Redesigning a nanobody against a GreA/GreB domain protein

The target is a bacterial transcription elongation factor GreA/GreB N-terminal domain-containing protein: MRMDPQRQEEYRRAYQAWQEQLQALHRVLLEGETMEPPKLKGLLSREARAKERYDQARLALLGLREDSDPFAEVAEG

The starting nanobody is: EVQLVESGGGLVQPGGSLRLSCAASGSISNTNLMAWYRQAPGKGRELVAGIISGDVLIYADSVKGRFTISRDNAKNTLYLQMNSLRPEDTAVYYCAFIILSRVTDILREYWGQGTLVTVSS

Predicted structure:
């Protein structure tokens, strides 16, 4: 069965967004410099939300979440 | 409220191995960062290894290929396998769990008391 082009695009976008947040978090964690708690909080929050969107997009693409609207959960987050 | 207890430190010869354990008093399944930090005398605390969002592993360049971080959610325990130890690995090792509540938007950091690792010839 062919994959839905719209779900493929959402998967690619969500993956890229999550990878960008991971790279930012890696740099801050490994630099060892003084890090302000609000900056770490912001990075962790953005990474967690991007990973959630990626997880939902992956499940929707694979047909494991077809009974729910993956965009509704992401849009509310 | 999470309490963390490290164990497994000690004195070891260069080239030796140690396995550190960090037992958590509660579930670790929703932790944003589970990490090992170390602090050598007179130096700042630095990240050694971590698990981001339960999935993504991160290592300091100085330990890549020698150290392995892992976890056991059923035992609420974080591990650090340290192989090919060097004198410069001598430090107090701390485990840390960082949890961001999405309901309250409060970041909480939990730290163990530390376990001493001494690598000496």
């Amino acid at each position: 069965m062919r994959m839905d082009p719209q779900r493929q695009e959402e998967y690619r976008r969500a993956y890229q967004a999550w990878q960008e947040q991971l790279q930012a978090l890696h740099r801050v964690l490994l630099e060892g410099e003084t890090m302000e708690p609000p900056k770490l909080k912001g990075l962790l929050s953005r990474e967690a939300r991007a990973k959630e969107r990626y997880d939902q997009a992956r499940l929707a693409l694979l047909g494991l979440r077809e009974d729910s609207d993956p965009f509704a959960e992401v849009a509310e987050g | 409220e999470v309490q963390l207890v490290e164990s497994g430190g000690g004195l070891v010869q260069p080239g030796g191995s140690l396995r550190l354990s960090c037992a958590a008093s509660g579930s670790i399944s929703n932790t944003n960062l589970m990490a090992w930090y170390r602090q050598a005398p007179g130096k700042g605390r630095e990240l050694v290894a971590g698990i981001i969002s339960g999935d993504v592993l991160i290592y300091a360049d100085s330990v890549k290929g020698r150290f392995t971080i892992s976890r056991d959610n059923a035992k609420n325990t974080l591990y650090l396998q340290m192989n090919s130890l060097r004198p410069e690995d001598t430090a107090v090792y701390y485990c840390a769990f960082i949890i961001l509540s999405r309901v309250t938007d409060i970041l909480r950091e939990y730290w163990g008391q530390g376990t001493l690792v001494t690598v000496s010839s």

The site is mostly helical, with a hydrophobic face that includes target W18, L22, L25, L29, L30, L40 and L44, and charges at K41, E47, K51 and E52. Numbering is sequential along each chain, not an antibody scheme, and every change is in the binder. All structures and binding changes here are computed, not measured in the lab.

The first trial, D to I at position 55 in CDR2, gives a predicted gain. The aspartate forms a salt bridge with target K51, whereas isoleucine only grazes that lysine. The contacts don't explain the gain, though the charge pair may not repay the cost of shedding water. I55 is carried forward.

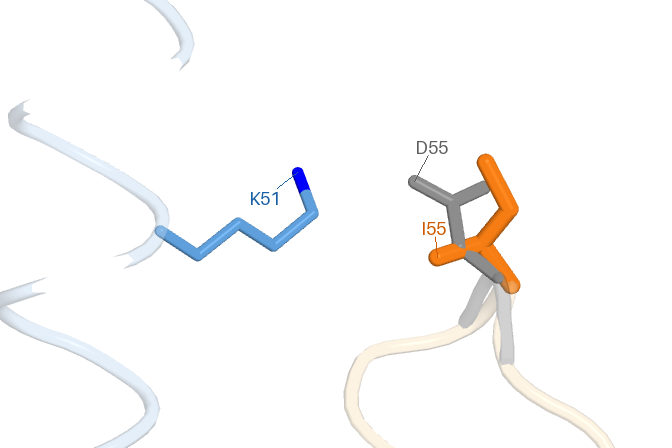
D to I at position 55 beside target K51, with the old side chain gray, the new one orange and the target blue. Only one of the repeated predictions is pictured each time, with dashes for its possible hydrogen bonds; a bond that most other predictions lack is treated as absent in the text.

With S to V at position 53, predicted binding is sharply reduced. This CDR2 serine hydrogen-bonds to target E47 and rests against K51, and the variant has no reliable pose. Valine probably crowds the carboxylate while offering it no hydroxyl.

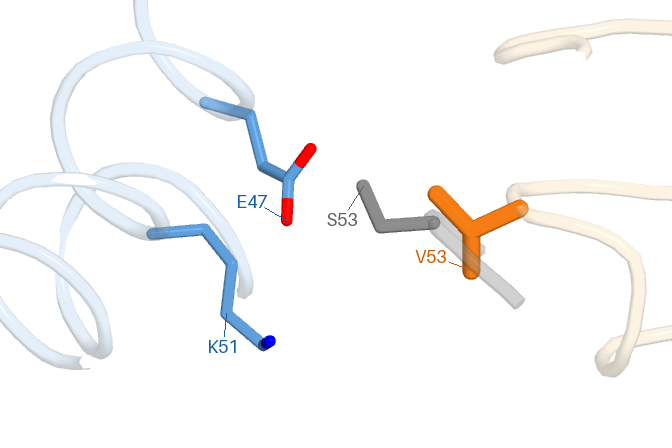
S to V at position 53, with target E47 and K51.

L to V at position 100 in CDR3 comes out ahead in the prediction. Leucine lies against target K41 and S45; valine keeps K41 and trades S45 for L44, while binder framework Y37 picks up target M35. The shorter side chain may let the hydrophobic surfaces settle closer together. V100 joins I55 in the running best.

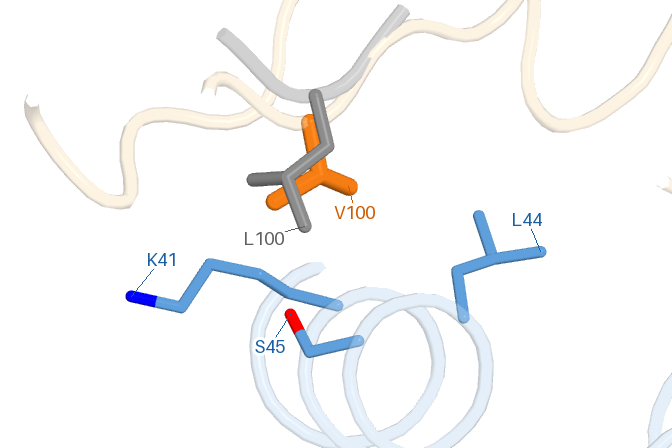
L to V at position 100, with target K41, L44 and S45.

Changing L to H at position 33 in CDR1 brings a large predicted loss. Leucine meets target L29, and with histidine the binder cannot be placed with confidence. A polar ring likely suits this leucine-rich surface poorly.

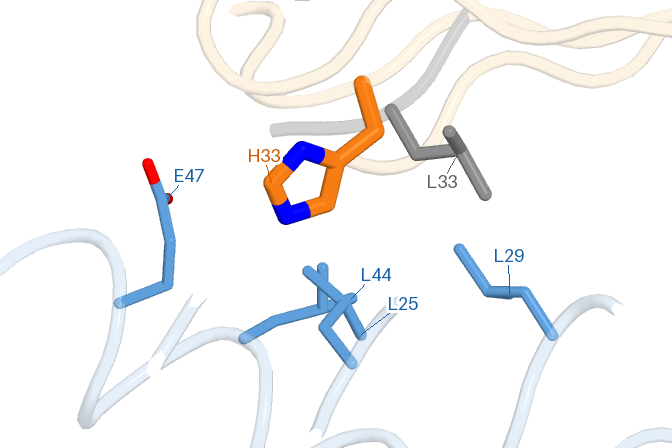
L to H at position 33, overlaid on the earlier pose, with target L25, L29, L44 and E47.

Next door, N to M at position 32 is predicted to be very harmful. Asparagine sits against target L44, which might seem a good partner for methionine, yet no convincing complex emerges. Perhaps the loop depends on asparagine's particular shape or amide.

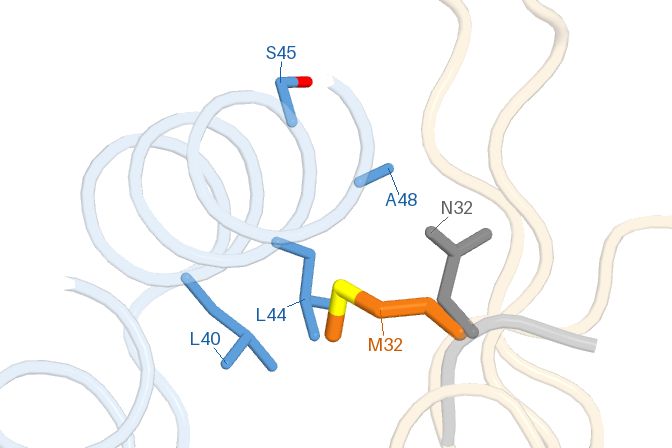
N to M at position 32, overlaid on the earlier pose, with target L40, L44, S45 and A48.

For L to E at position 107 in CDR3, predicted affinity decreases steeply. Leucine covers target L40 and K41, but glutamate keeps only K41, without a salt bridge. Binder Y37, S53 and V100 also lose target M35, K51 and L44, respectively, suggesting that a hydrophobic side chain here helps seat the wider interface.

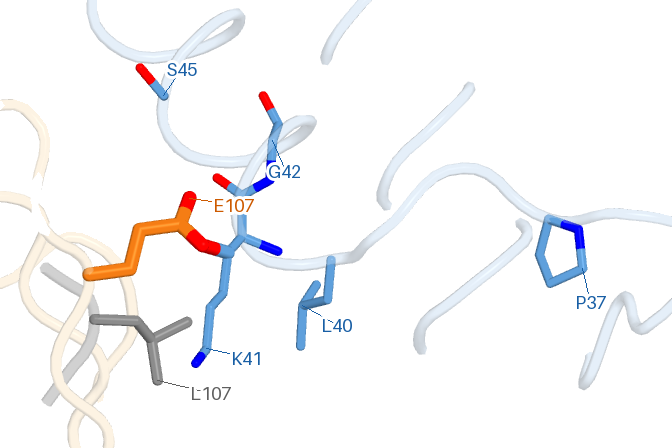
L to E at position 107, with target P37, L40, K41, G42 and S45.

N to S at position 32 comes out far behind in the prediction. Where asparagine touches target L44, serine leaves the pose uncertain. Since both a longer nonpolar residue and a smaller polar one fare badly, the requirement looks more specific than size or polarity alone.

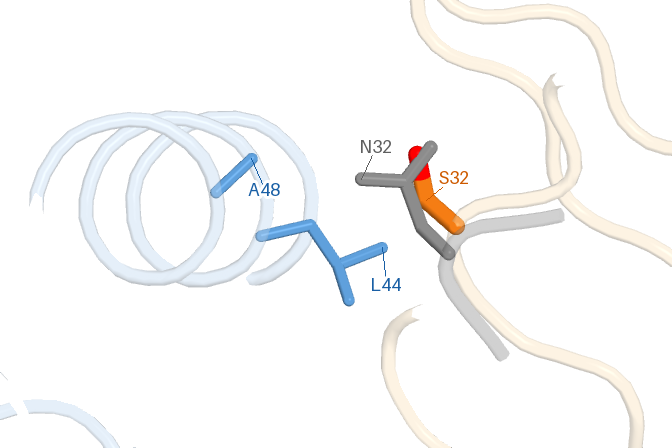
N to S at position 32, with target L44 and A48.

I to T at position 98 in CDR3 produces a large predicted loss. Isoleucine spans target M35 and L44, while threonine reaches only L44. Both are beta-branched, so the missing nonpolar bulk and added hydroxyl are the likely trouble.

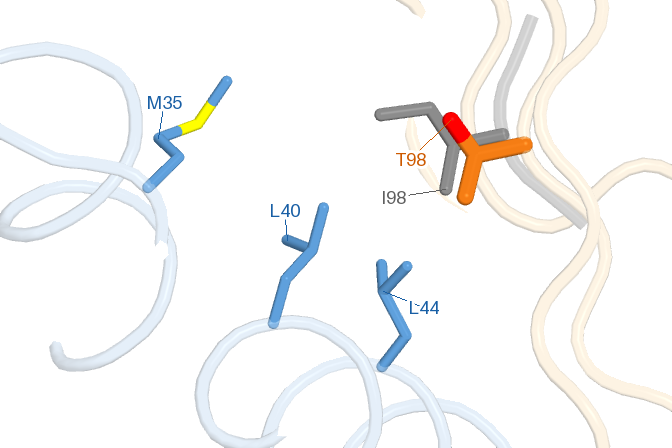
I to T at position 98, with target M35, L40 and L44.

After Y to P at position 59 in CDR2, predicted binding is greatly reduced. Tyrosine only brushes target L30, yet the variant has no dependable pose. So light a contact hardly accounts for this, and the tyrosine may instead support the binder's own structure.

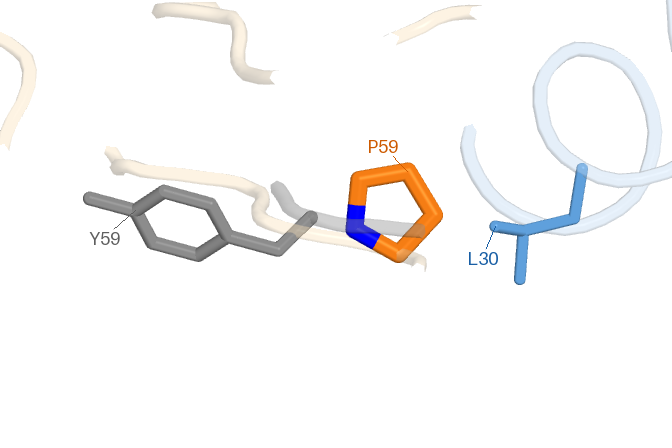
Y to P at position 59, with target L30.

Y to H at position 59 is also predicted to be very harmful. Histidine makes no lasting target contact, and binder Y37, I58 and I98 lose target M35, H26 and L44, respectively. These scattered losses fit an indirect role for tyrosine in positioning the binding surface.

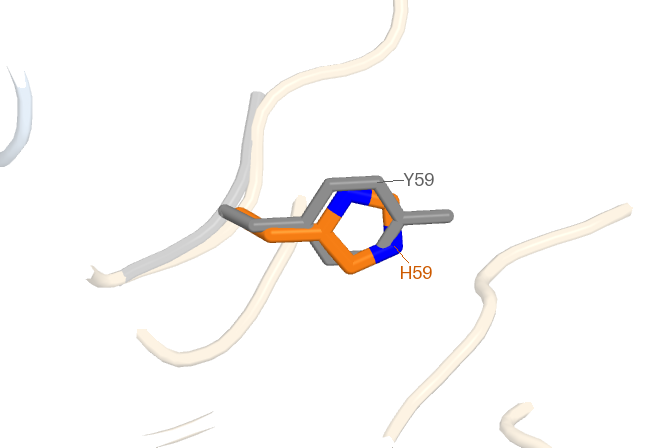
Y to H at position 59, with the old binder overlaid on the new pose.

With D to S at position 105 in CDR3, predicted affinity decreases sharply. Aspartate holds target K41 through both a salt bridge and a backbone hydrogen bond, whereas serine scarcely reaches it. The charge pair may be what keeps the backbone in place to make that bond.

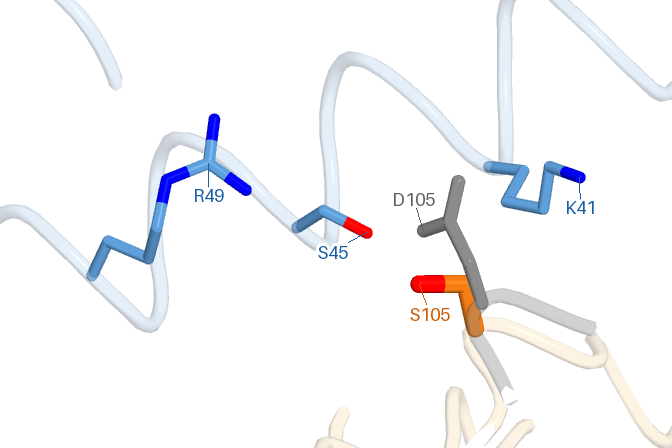
D to S at position 105, with target K41, S45 and R49.

E to I at position 109 in CDR3 falls far behind the running best in the prediction. Glutamate has only a glancing contact with target M35, and isoleucine yields no trustworthy pose. The contacts leave this result unexplained.

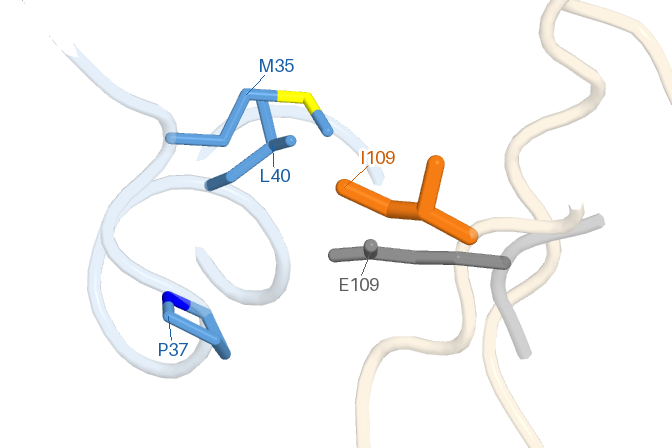
E to I at position 109, overlaid on the earlier pose, with target M35, P37 and L40.

D to Q at position 105 is a large predicted loss. Glutamine can hydrogen-bond but cannot replace aspartate's salt bridge to target K41, and the binder's placement becomes uncertain. Taken with serine, this suggests that polarity without negative charge is not enough.

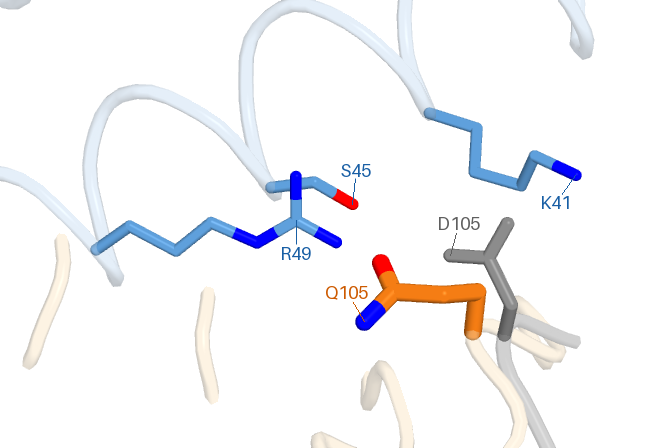
D to Q at position 105, overlaid on the earlier pose, with target K41, S45 and R49.

Changing Y to R at position 59 leaves predicted binding much reduced. Tyrosine's faint contact with target L30 gives way to an unresolved pose. Proline, histidine and arginine differ widely, so their shared outcome probably reflects removal of the tyrosine itself.

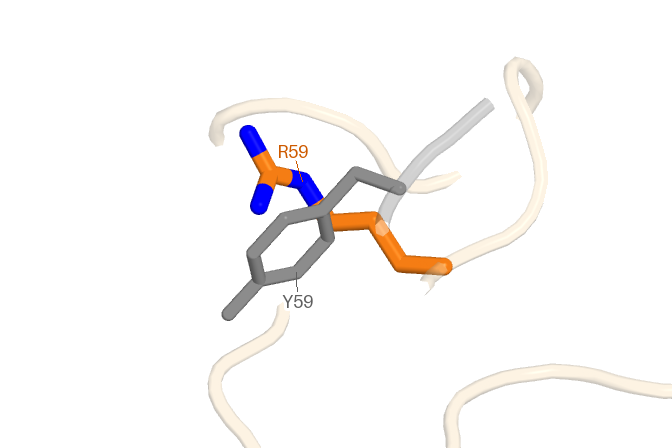
Y to R at position 59 of the binder.

R to F at position 102 in CDR3 comes out behind in the prediction. Arginine forms a salt bridge with target E52, while phenylalanine leans on A48 and R49 instead. The new packing apparently does not make up for the lost charge pair.

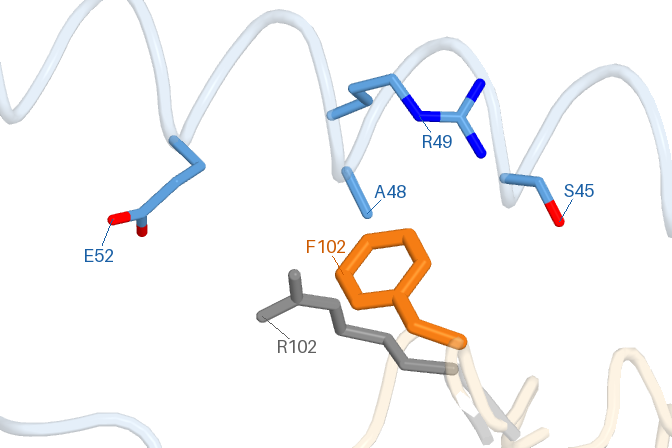
R to F at position 102, with target S45, A48, R49 and E52.

I to T at position 52 in CDR2 is predicted to be strongly harmful. Isoleucine nestles against target L22, L25 and E47, and threonine gives no well-defined complex. As at position 98, a smaller, more polar residue probably covers the leucines poorly.

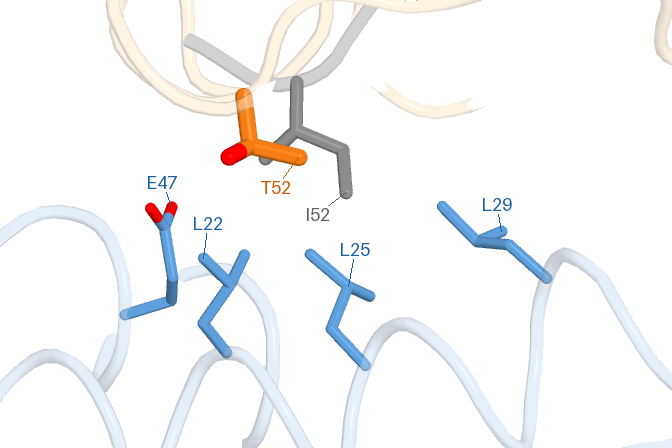
I to T at position 52, with target L22, L25, L29 and E47.

With L to Y at position 107, predicted binding is essentially unchanged. Tyrosine keeps target K41 and exchanges L40 for P37, while binder R102 comes near the like-charged target R49. The ring seems to supply packing that glutamate cannot, but the running best keeps its leucine.

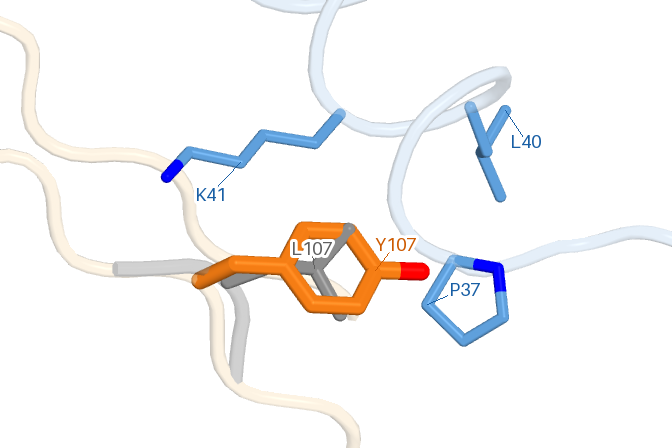
L to Y at position 107, with target P37, L40 and K41.

The best design overall carries D to I at position 55 and L to V at position 100: EVQLVESGGGLVQPGGSLRLSCAASGSISNTNLMAWYRQAPGKGRELVAGIISGIVLIYADSVKGRFTISRDNAKNTLYLQMNSLRPEDTAVYYCAFIIVSRVTDILREYWGQGTLVTVSS

It comes out far ahead of the start in the prediction, with moderate confidence in the modelled interface. In this complex, binder I55 rests against target W18 as well as K51, which may help explain its benefit.

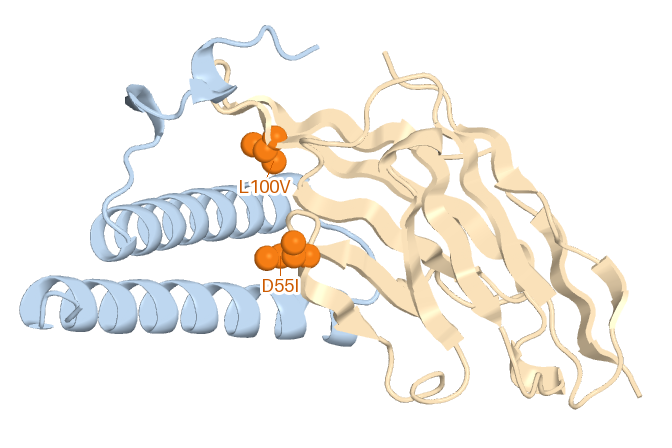
The final complex, with the target pale blue, the binder pale orange and the changed side chains as orange spheres.

Against this target, the predictions favor hydrophobic coverage held by a few specific polar contacts. Binder L33, L47, I52, I55, V56 and I58 cover the face from target W18 to L30, while binder Y37, I98, V100, L107 and W111 cover the patch around target M35, L40 and L44. Isoleucine is preferred to aspartate at binder position 55, valine to leucine at 100, and either leucine or tyrosine serves at 107. The favored polar partners are the S53 hydroxyl for target E47, the D105 carboxylate for target K41 and the positive R102 for target E52.

The predictions argue against making binder positions 33, 52 or 98 polar, putting an acid at 107, or giving up those polar partners. They also favor keeping binder N32, Y59 and E109, where every replacement tried brings a large predicted loss despite their modest contact with the target.